The binding site on tubulin polymerization-promoting protein family member 3 posed the problem of gripping a surface that was mostly polar. Its helices and loops mixed lysines and aspartates with serines and threonines, and offered few hydrophobic side chains to bury. The binder was a 126-residue nanobody, and a script chose the replacements, making each mutant from the best design so far. All structures and binding effects were computed, and would need experiments to confirm them.

Target sequence: MAENSDITSLEDSFRKFAIYGDTKATGQEMTGKNWSKLCKDCKVNDGKAITGTDVDIVFSKVKAKSARVITYEEFTKALEELSAKRFKGKSKEEAYEAICKLVAGKEPVSAGITV

Starting nanobody: EVQLLESGGGEVQPGGSLRLSCAASGFTRPISFMSWYRQAPGKQREWVSTIVSSGSTYYAESVKGRFTISRDNAKNTLYLQMSSLRAEDTAVYYCAAFVRNDDDDDDDYDLYLEYWGQGTLVTVKP

Folding the sequences together gives this model.
Amino acid sequence: MAENSDITSLEDSFRKFAIYGDTKATGQEMTGKNWSKLCKDCKVNDGKAITGTDVDIVFSKVKAKSARVITYEEFTKALEELSAKRFKGKSKEEAYEAICKLVAGKEPVSAGITV
Amino acid sequence: EVQLLESGGGEVQPGGSLRLSCAASGFTRPISFMSWYRQAPGKQREWVSTIVSSGSTYYAESVKGRFTISRDNAKNTLYLQMSSLRAEDTAVYYCAAFVRNDDDDDDDYDLYLEYWGQGTLVTVKP
């Protein structure tokens, strides 16, 4: 039986990226830097349909005024916003599910390993 | 000195139109994107629209089809053409500019410097 039982939940992936590079982080909020890294590592930013500029704009849209971080709820809104552009031709619900699958089960690529 | 100066606000009847302007001055680096936000009395600030330096535009669902954002790059001026105005559009409208933060250490997690104007009031009256 082939199954996807090793898929990490979307929230687990959020927490892993939220704490990346910060041993004091609780995983409840994510910086713009780590949001950008998540989009790159998970191929939400594919350099074609979604660029780094798109990623940056969405962060500024969903965050609270003067905040420098986003919550998990704001993060899911950001993914939903990007999903329509990333997965053109899918319904709203299908696009959101597709972008969540890109992110679920992922963790930050370590700088010492990937470059 | 970096300045963003909004103008064009005022009173208008429902269904009316207004054009807001935001003159940007004193920037020494290119502005990556500019946005309009608004804040109604007693409410949280809400995003309205964004234009990137390449010309791509983005709109909140509540204003899509009624508002048009544009930018004159030679004058470094942002515009918001508002049409079919409704009572719920009453708010102070703020111009914002975002400049890539290239001078900071890699430890700085602020990717953009944010600049804000003082706002211009739009009132839609019955």
């Amino acid at each position: 039986m082939a199954e996807n039982s090793d898929i990490t939940s979307l929230e687990d992936s959020f927490r892993k990226f939220a704490i990346y590079g910060d041993t004091k982080a609780t995983g409840q909020e994510m910086t713009g830097k780590n949001w950008s890294k998540l989009c790159k590592d998970c191929k939400v930013n594919d350099g074609k349909a979604i660029t780094g500029t798109d990623v940056d704009i969405v962060f500024s849209k969903v965050k609270a005024k003067s905040a420098r971080v986003i919550t998990y709820e704001e993060f899911t809104k950001a993914l939903e916003e990007l999903s329509a552009k990333r997965f053109k031709g899918k319904s709203k619900e299908e696009a959101y599910e597709a972008i969540c699958k890109l992110v679920a089960g992922k963790e930050p690529v370590s700088a010492g390993i990937t470059v | 000195e970096v300045q963003l100066l909004e103008s064009g606000g005022g009173e208008v009847q429902p269904g009316g139109s207004l054009r807001l302007s935001c003159a940007a001055s004193g920037f020494t680096r290119p502005i990556s994107f500019m946005s309009w936000y608004r804040q109604a009395p007693g409410k949280q600030r809400e995003w309205v629209s964004t234009i990137v330096s390449s010309g791509s535009t983005y709109y909140a669902e509540s204003v899509k089809g009624r508002f048009t954002i544009s930018r004159d790059n030679a004058k470094n001026t942002l515009y918001l053409q508002m049409s079919s105005l409704r009572a719920e559009d009453t708010a102070v409208y703020y111009c914002a500019a975002f400049v890539r933060n290239d001078d900071d250490d890699d430890d700085d997690y602020d990717l953009y410097l944010e600049y804000w104007g003082q706002g211009t009031l739009v009132t839609v009256k019955p």

Numbering ran sequentially along each chain, without an antibody scheme, and residues belong to the nanobody unless marked as the target's. Initially, F33, T50 and Y58 surrounded target I57, while framework residues Y37, W47 and R45 met target S60, K61 and K65, respectively. In CDR3, D110 formed a salt bridge with target R68, and E114 another with target K63.

## Mutant 1

With V52->Y in CDR2, binding was predicted to be poorer. The valine had only grazed target T53 and I57, and the mutant could not be placed reliably on the target. A tyrosine ring may have been too large for this spot, and the starting design was kept.

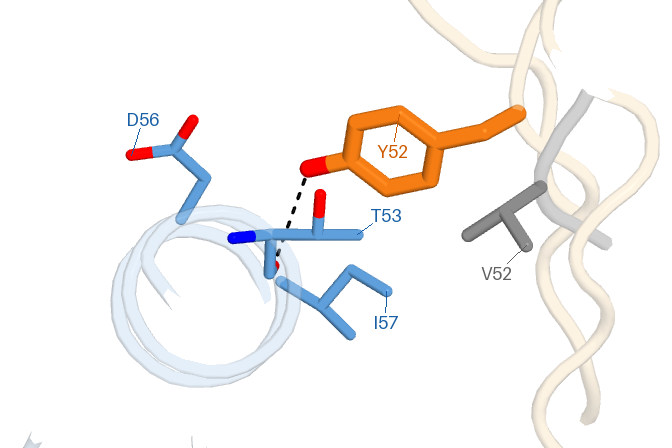
V52->Y beside target T53, D56 and I57, with the old side chain gray, the new one orange and target residues blue. Dashes in these pictures mark polar contacts in a single prediction; the text follows the consensus of the predictions, so the two can differ.

## Mutant 2

The computed change for T50->M in CDR2 with Y109->Q in CDR3 was a decrease in binding. T50 had rested against target I57, and Y109 against target T31. No dependable model of the complex emerged to show which loss mattered, and both replacements were dropped.

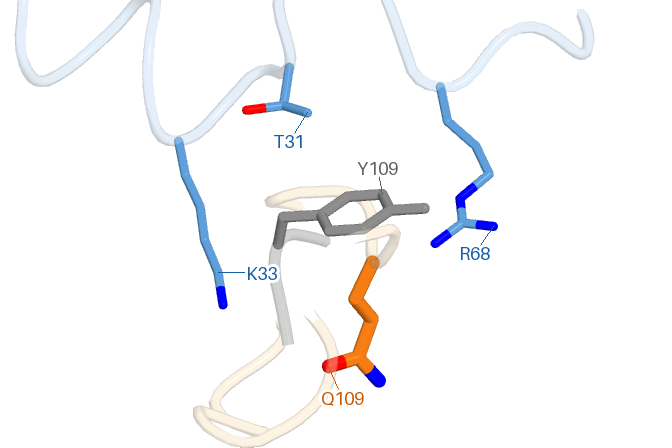
Y109->Q near target T31, K33 and R68.

## Mutant 3

Engineering F98->Y and D107->Y into CDR3 gave the target a far tighter predicted partner, which became the best design so far. Y98 lay against target S60 as the phenylalanine had. D107 had skimmed target K33, whereas Y107 made no lasting contact.

Elsewhere, F33 reached target S60, E114 gained a hydrogen bond to the backbone of target S66, and R45 no longer sat near the like charge of target K63. This suggested a better-seated interface, although neither replacement could be credited alone.

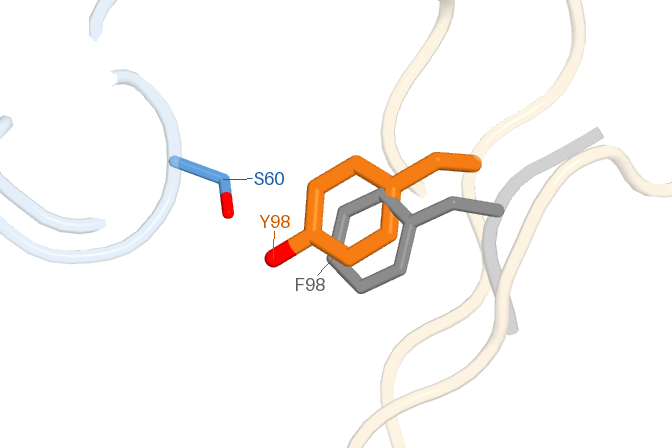
F98->Y beside target S60.

## Mutant 4

With Y58->F in CDR2, the target was expected to be held about equally tightly. Either ring leaned on target I57, and F33 added contact with target D56. The hydroxyl therefore seemed to contribute little in this design, but removing it brought no advantage, and Y58 stayed.

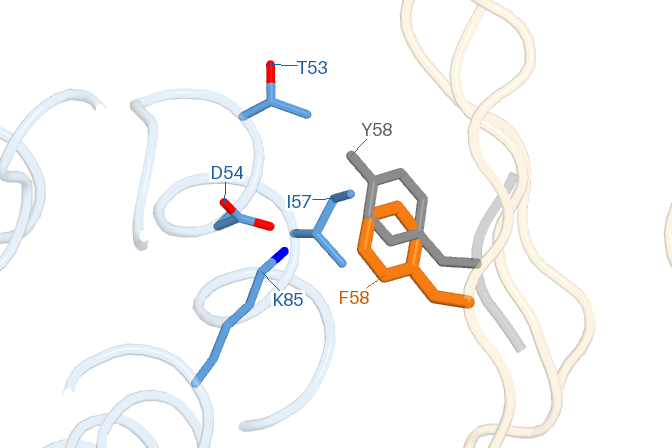
Y58->F among target T53, D54, I57 and K85.

## Mutant 5

Predicted binding with D104->Y and E114->D, both in CDR3, held roughly steady. The shorter D114 preserved the salt bridge to target K63 and the hydrogen bond to the backbone of target S66. Y104 met target K33, where the aspartate had lacked a stable partner, and F33 and Y107 also gained contacts.

These gains may have been offset, since D110 lost its salt bridge to target R68, Y109 left target T31, and D108 approached the like charge of target D22. Neither replacement was retained.

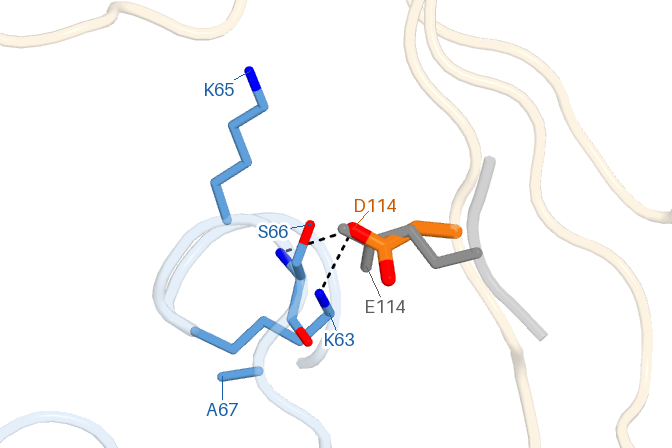
E114->D near target K63, K65 and S66.

## Mutant 6

With Y98->L and Y109->W in CDR3, modelled binding was poorer. Leucine scarcely reached target S60, and tryptophan failed to keep the contacts of Y109 with target D22 and T31. Hydrophobic character alone apparently did not reproduce the fit of the two tyrosines, and the pair was discarded.

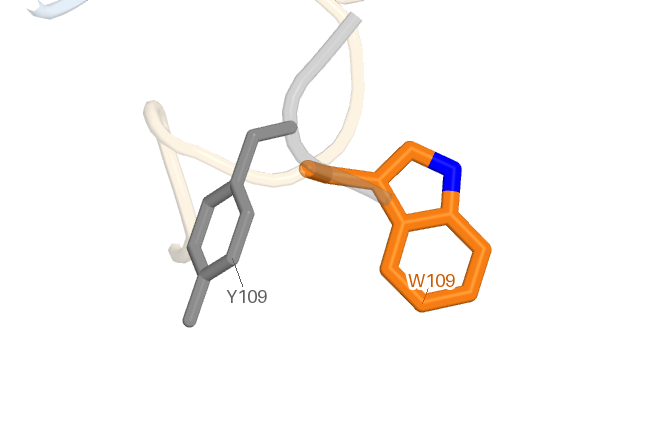
Y109->W, with the old binder laid onto the new pose.

## Mutant 7

For T50->M with Y58->V in CDR2, the predicted change was a large decrease in binding. Both original residues had pressed against target I57, and the mutant had no trustworthy bound arrangement. Lengthening one side chain while shortening the other may have spoiled the fit around that isoleucine, and neither was kept.

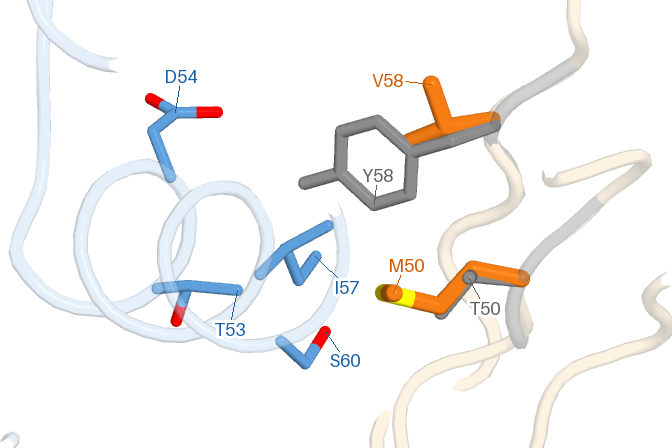
Y58->V and T50->M near target T53, D54, I57 and S60, with the mutant laid onto the earlier design's pose.

## Mutant 8

Introducing T50->L and Y109->K made the nanobody a far looser partner in the prediction, and both were set aside. T50 had touched target I57, and Y109 target D22 and T31, but the mutant's placement was uncertain. Leucine, like methionine, may have crowded position 50, although neither was tested alone.

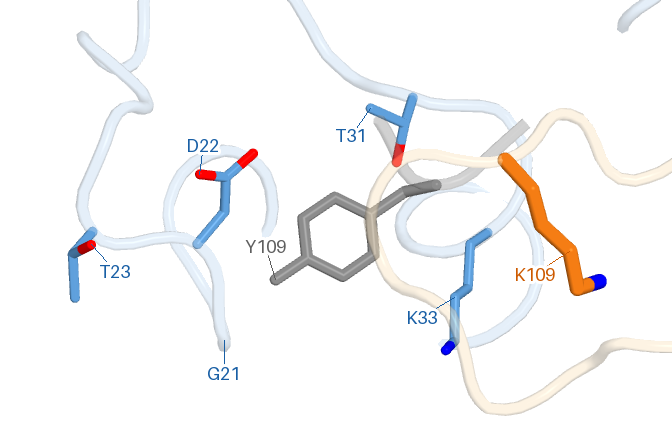
Y109->K near target G21, D22, T31 and K33.

## Mutant 9

With Y98->P, the target was expected to be held far more weakly, so the tyrosine remained. Its ring had covered target S60, and the mutant yielded no reliable complex. Proline removed that ring and a backbone NH while restricting the chain, which may have distorted the base of CDR3.

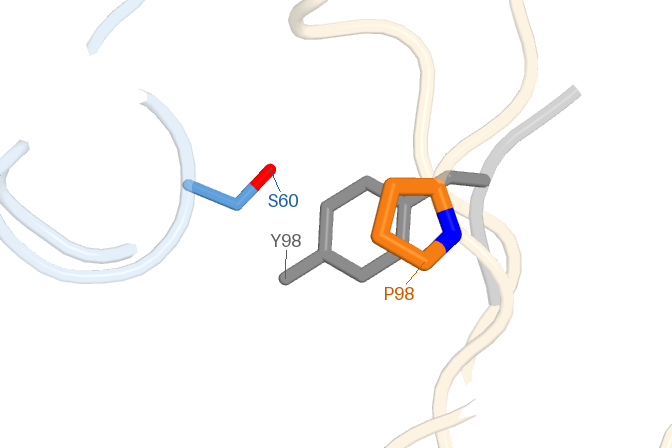
Y98->P beside target S60.

## Mutant 10

Predicted binding with Y58->R in CDR2 and D108->R in CDR3 improved, making this the best design so far. R58 kept the contact with target I57 and added a salt bridge to target D54, despite the nearby positive charge of target K85. Arginine plausibly suited this spot because it combines a hydrocarbon stem with a charged tip.

R108 settled against target D22, whereas D108 had made no persistent contact. Y107 gained packing with target Y20 and a backbone hydrogen bond to target T31, which Y109 released, and F33 reached target D56. The contributions of the two arginines were not separated.

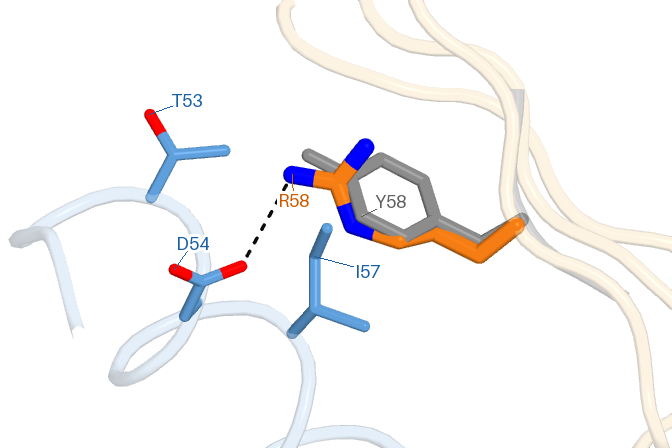
Y58->R beside target T53, D54 and I57.

## Mutant 11

With Y112->F in CDR3, binding was predicted to be comparable. The ring still rested on target D56 but lost its hydrogen bond to that residue, and R58 slipped off target I57. The hydrogen bond seemed to be worth little, perhaps because water could replace it. Y112 was retained.

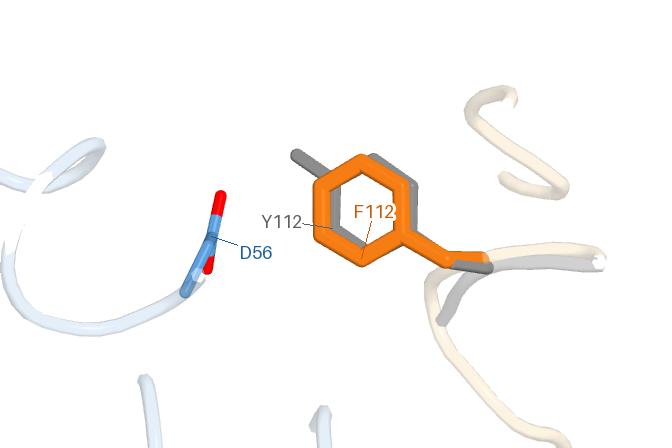
Y112->F beside target D56.

## Mutant 12

The computed effect of F33->Y in CDR1 was a large decrease in binding, and F33 stayed. The phenylalanine had spanned target D56, I57 and S60. Tyrosine kept the first two contacts and formed hydrogen bonds to target S60 and the backbone of target D56, but its packing against the serine was lost, as was that of R58 against target I57. Stripping water from the hydroxyl and making room for it may have cost more than the new bonds returned.

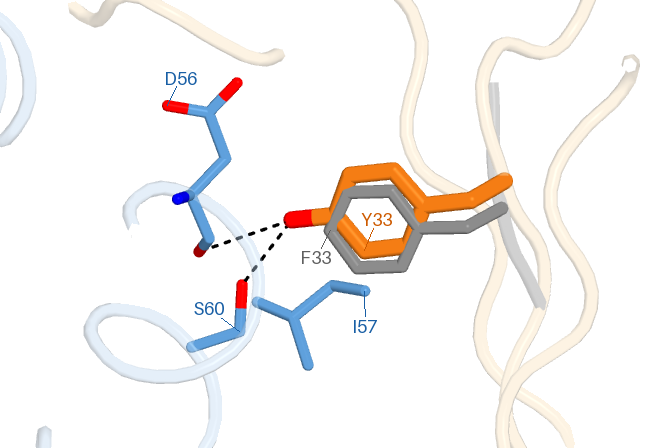
F33->Y against target D56, I57 and S60.

## Mutant 13

Engineering N101->D into CDR3 gave the target a tighter predicted partner, which became the best design so far. Neither side chain touched the target consistently, so the contacts did not explain the gain. Longer-range attraction to the lysine-rich site or an effect on loop shape remained possible.

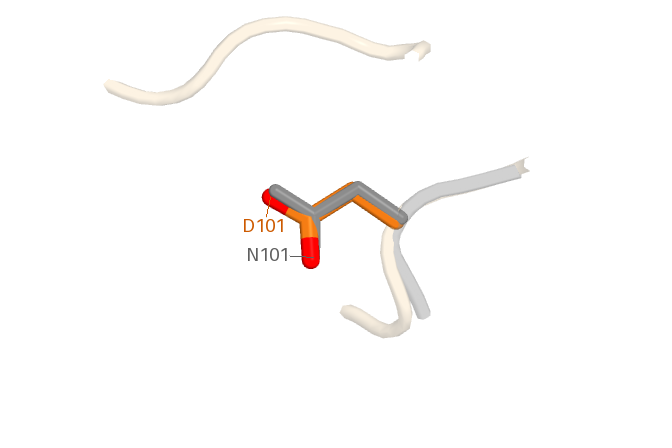
N101->D, with no target residue close enough to be drawn.

## Mutant 14

With Y98->F and Y107->L, the target was expected to be held far more weakly, and both tyrosines were kept. In the best design so far, Y107 nestled among target Y20, K33, N34 and K37, with a backbone hydrogen bond to target T31. Leucine sustained none of this, and R108 left target D22. Because F98 still met target S60, position 107 was the likelier cause, though it was not isolated.

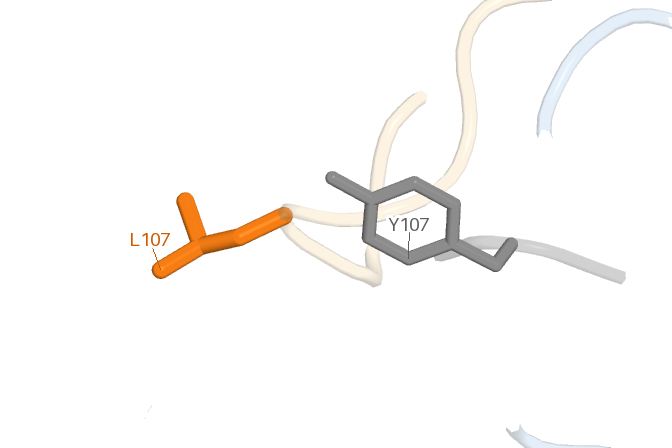
Y107->L, with the old binder laid onto the new pose.

## Mutant 15

Modelled binding with Y107->D and R108->N worsened, and the pair was dropped. Neither new residue engaged the target steadily, so the broad contacts of Y107 vanished along with that of R108 to target D22. D106 also lost its backbone hydrogen bond to target K33, suggesting that the larger side chains had helped anchor this stretch of CDR3.

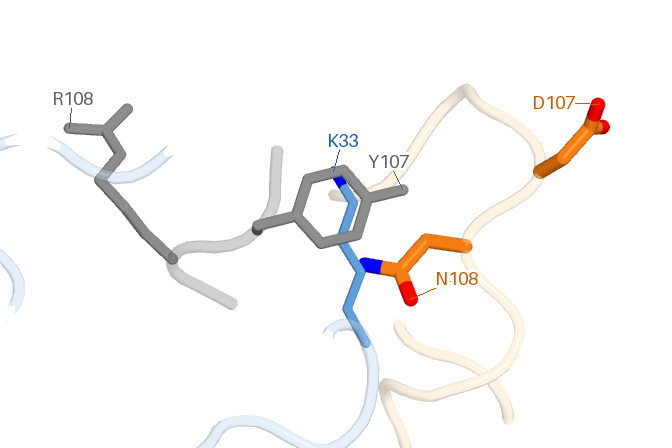
Y107->D and R108->N near target K33, with the old binder laid onto the new pose.

## Mutant 16

With Y98->N and L111->Y in CDR3, binding was predicted to be far poorer. L111 had contacted target K33, and Y111 extended this to target G32 and S36, hydrogen bonding to the serine. However, N98 hardly reached target S60, and the hydrogen bonds from D106 to target K33 and from E114 to target S66 disappeared. Losing the ring at 98 may have outweighed the gains, or Y111 may have displaced the loop. Neither was adopted.

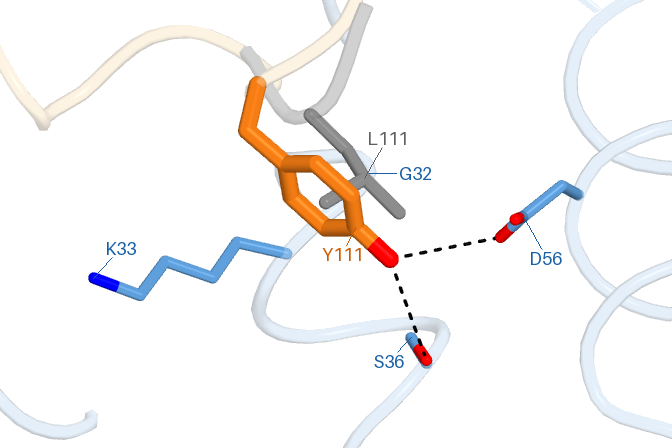
L111->Y among target G32, K33, S36 and D56.

## Mutant 17

For Y109->D, the computed change was a large decrease in binding, so Y109 remained. The tyrosine had only brushed target T31 and K33, whereas aspartate formed a salt bridge with target R68. Meanwhile, Y107 lost its hold on target Y20 and T31, and D106 its hydrogen bond to target K33. Y109 therefore appeared to support the loop's shape more than it gripped the target.

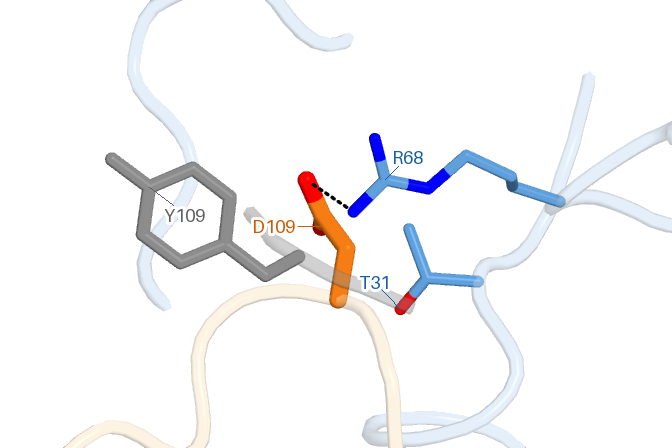
Y109->D near target T31 and R68.

## Mutant 18

Combining R108->N with Y109->D made the nanobody a looser predicted partner, and neither was carried forward. N108 traded contact with target D22 for a glancing one with target T31, while D109, like the tyrosine, only skimmed target T31 and K33. D106 again lost its hydrogen bond, and Y107 left target Y20 and N34. The loop thus seemed disturbed even without a salt bridge from D109.

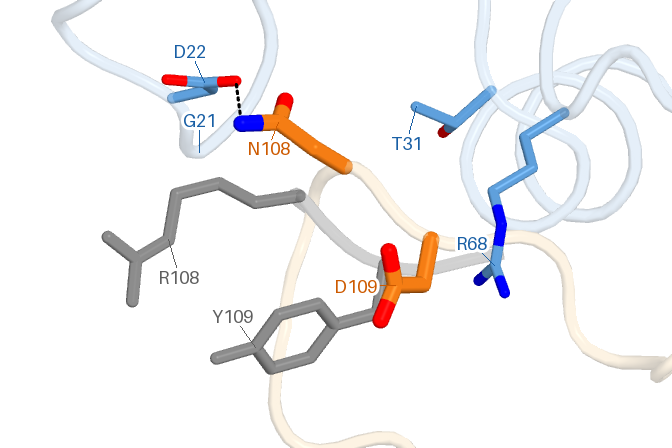
R108->N and Y109->D near target G21, D22, T31 and R68.

## The resulting design

The best design overall was mutant 13, which carried Y58->R, F98->Y, N101->D, D107->Y and D108->R and was predicted to bind far better than the starting nanobody, with a confidently modelled interface.

Final sequence: EVQLLESGGGEVQPGGSLRLSCAASGFTRPISFMSWYRQAPGKQREWVSTIVSSGSTRYAESVKGRFTISRDNAKNTLYLQMSSLRAEDTAVYYCAAYVRDDDDDDYRYDLYLEYWGQGTLVTVKP

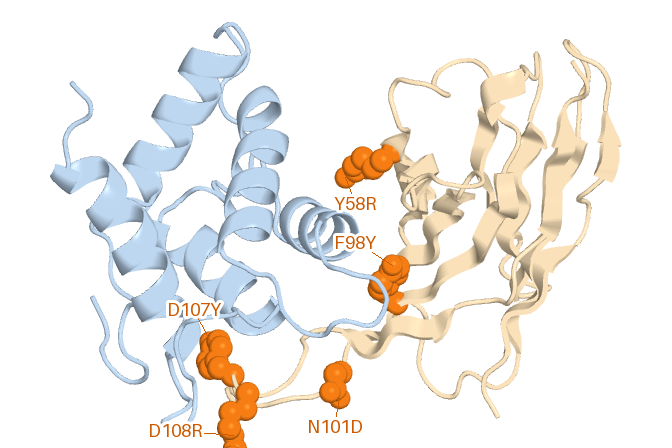
The whole final complex, with the target pale blue, the binder pale orange and side chains that differ from the start as orange spheres.

The predictions favored close packing along the target helix bearing D56, I57 and S60, supplied by phenylalanine at 33, small residues at 50 and 52, and an aromatic ring at 98. Around this core they favored complementary charges, with R58 facing target D54, R108 target D22, D110 target R68, and an acid at 114 target K63. In CDR3 they also favored tyrosine at 107 against target Y20, K33, N34 and K37, together with Y109 and D101, which mattered despite little or no direct contact. The hydroxyl at 112 appeared dispensable.

The predictions disfavored a hydroxyl at 33, tyrosine at 52, proline at 98 and aspartate at 109. On the evidence of paired replacements only, they also disfavored larger side chains at 50, leucine or asparagine at 98, and loss of the ring at 107. New hydrogen bonds or salt bridges did not improve predicted binding when they came at the expense of the central packing or the contacts of D106 and Y107.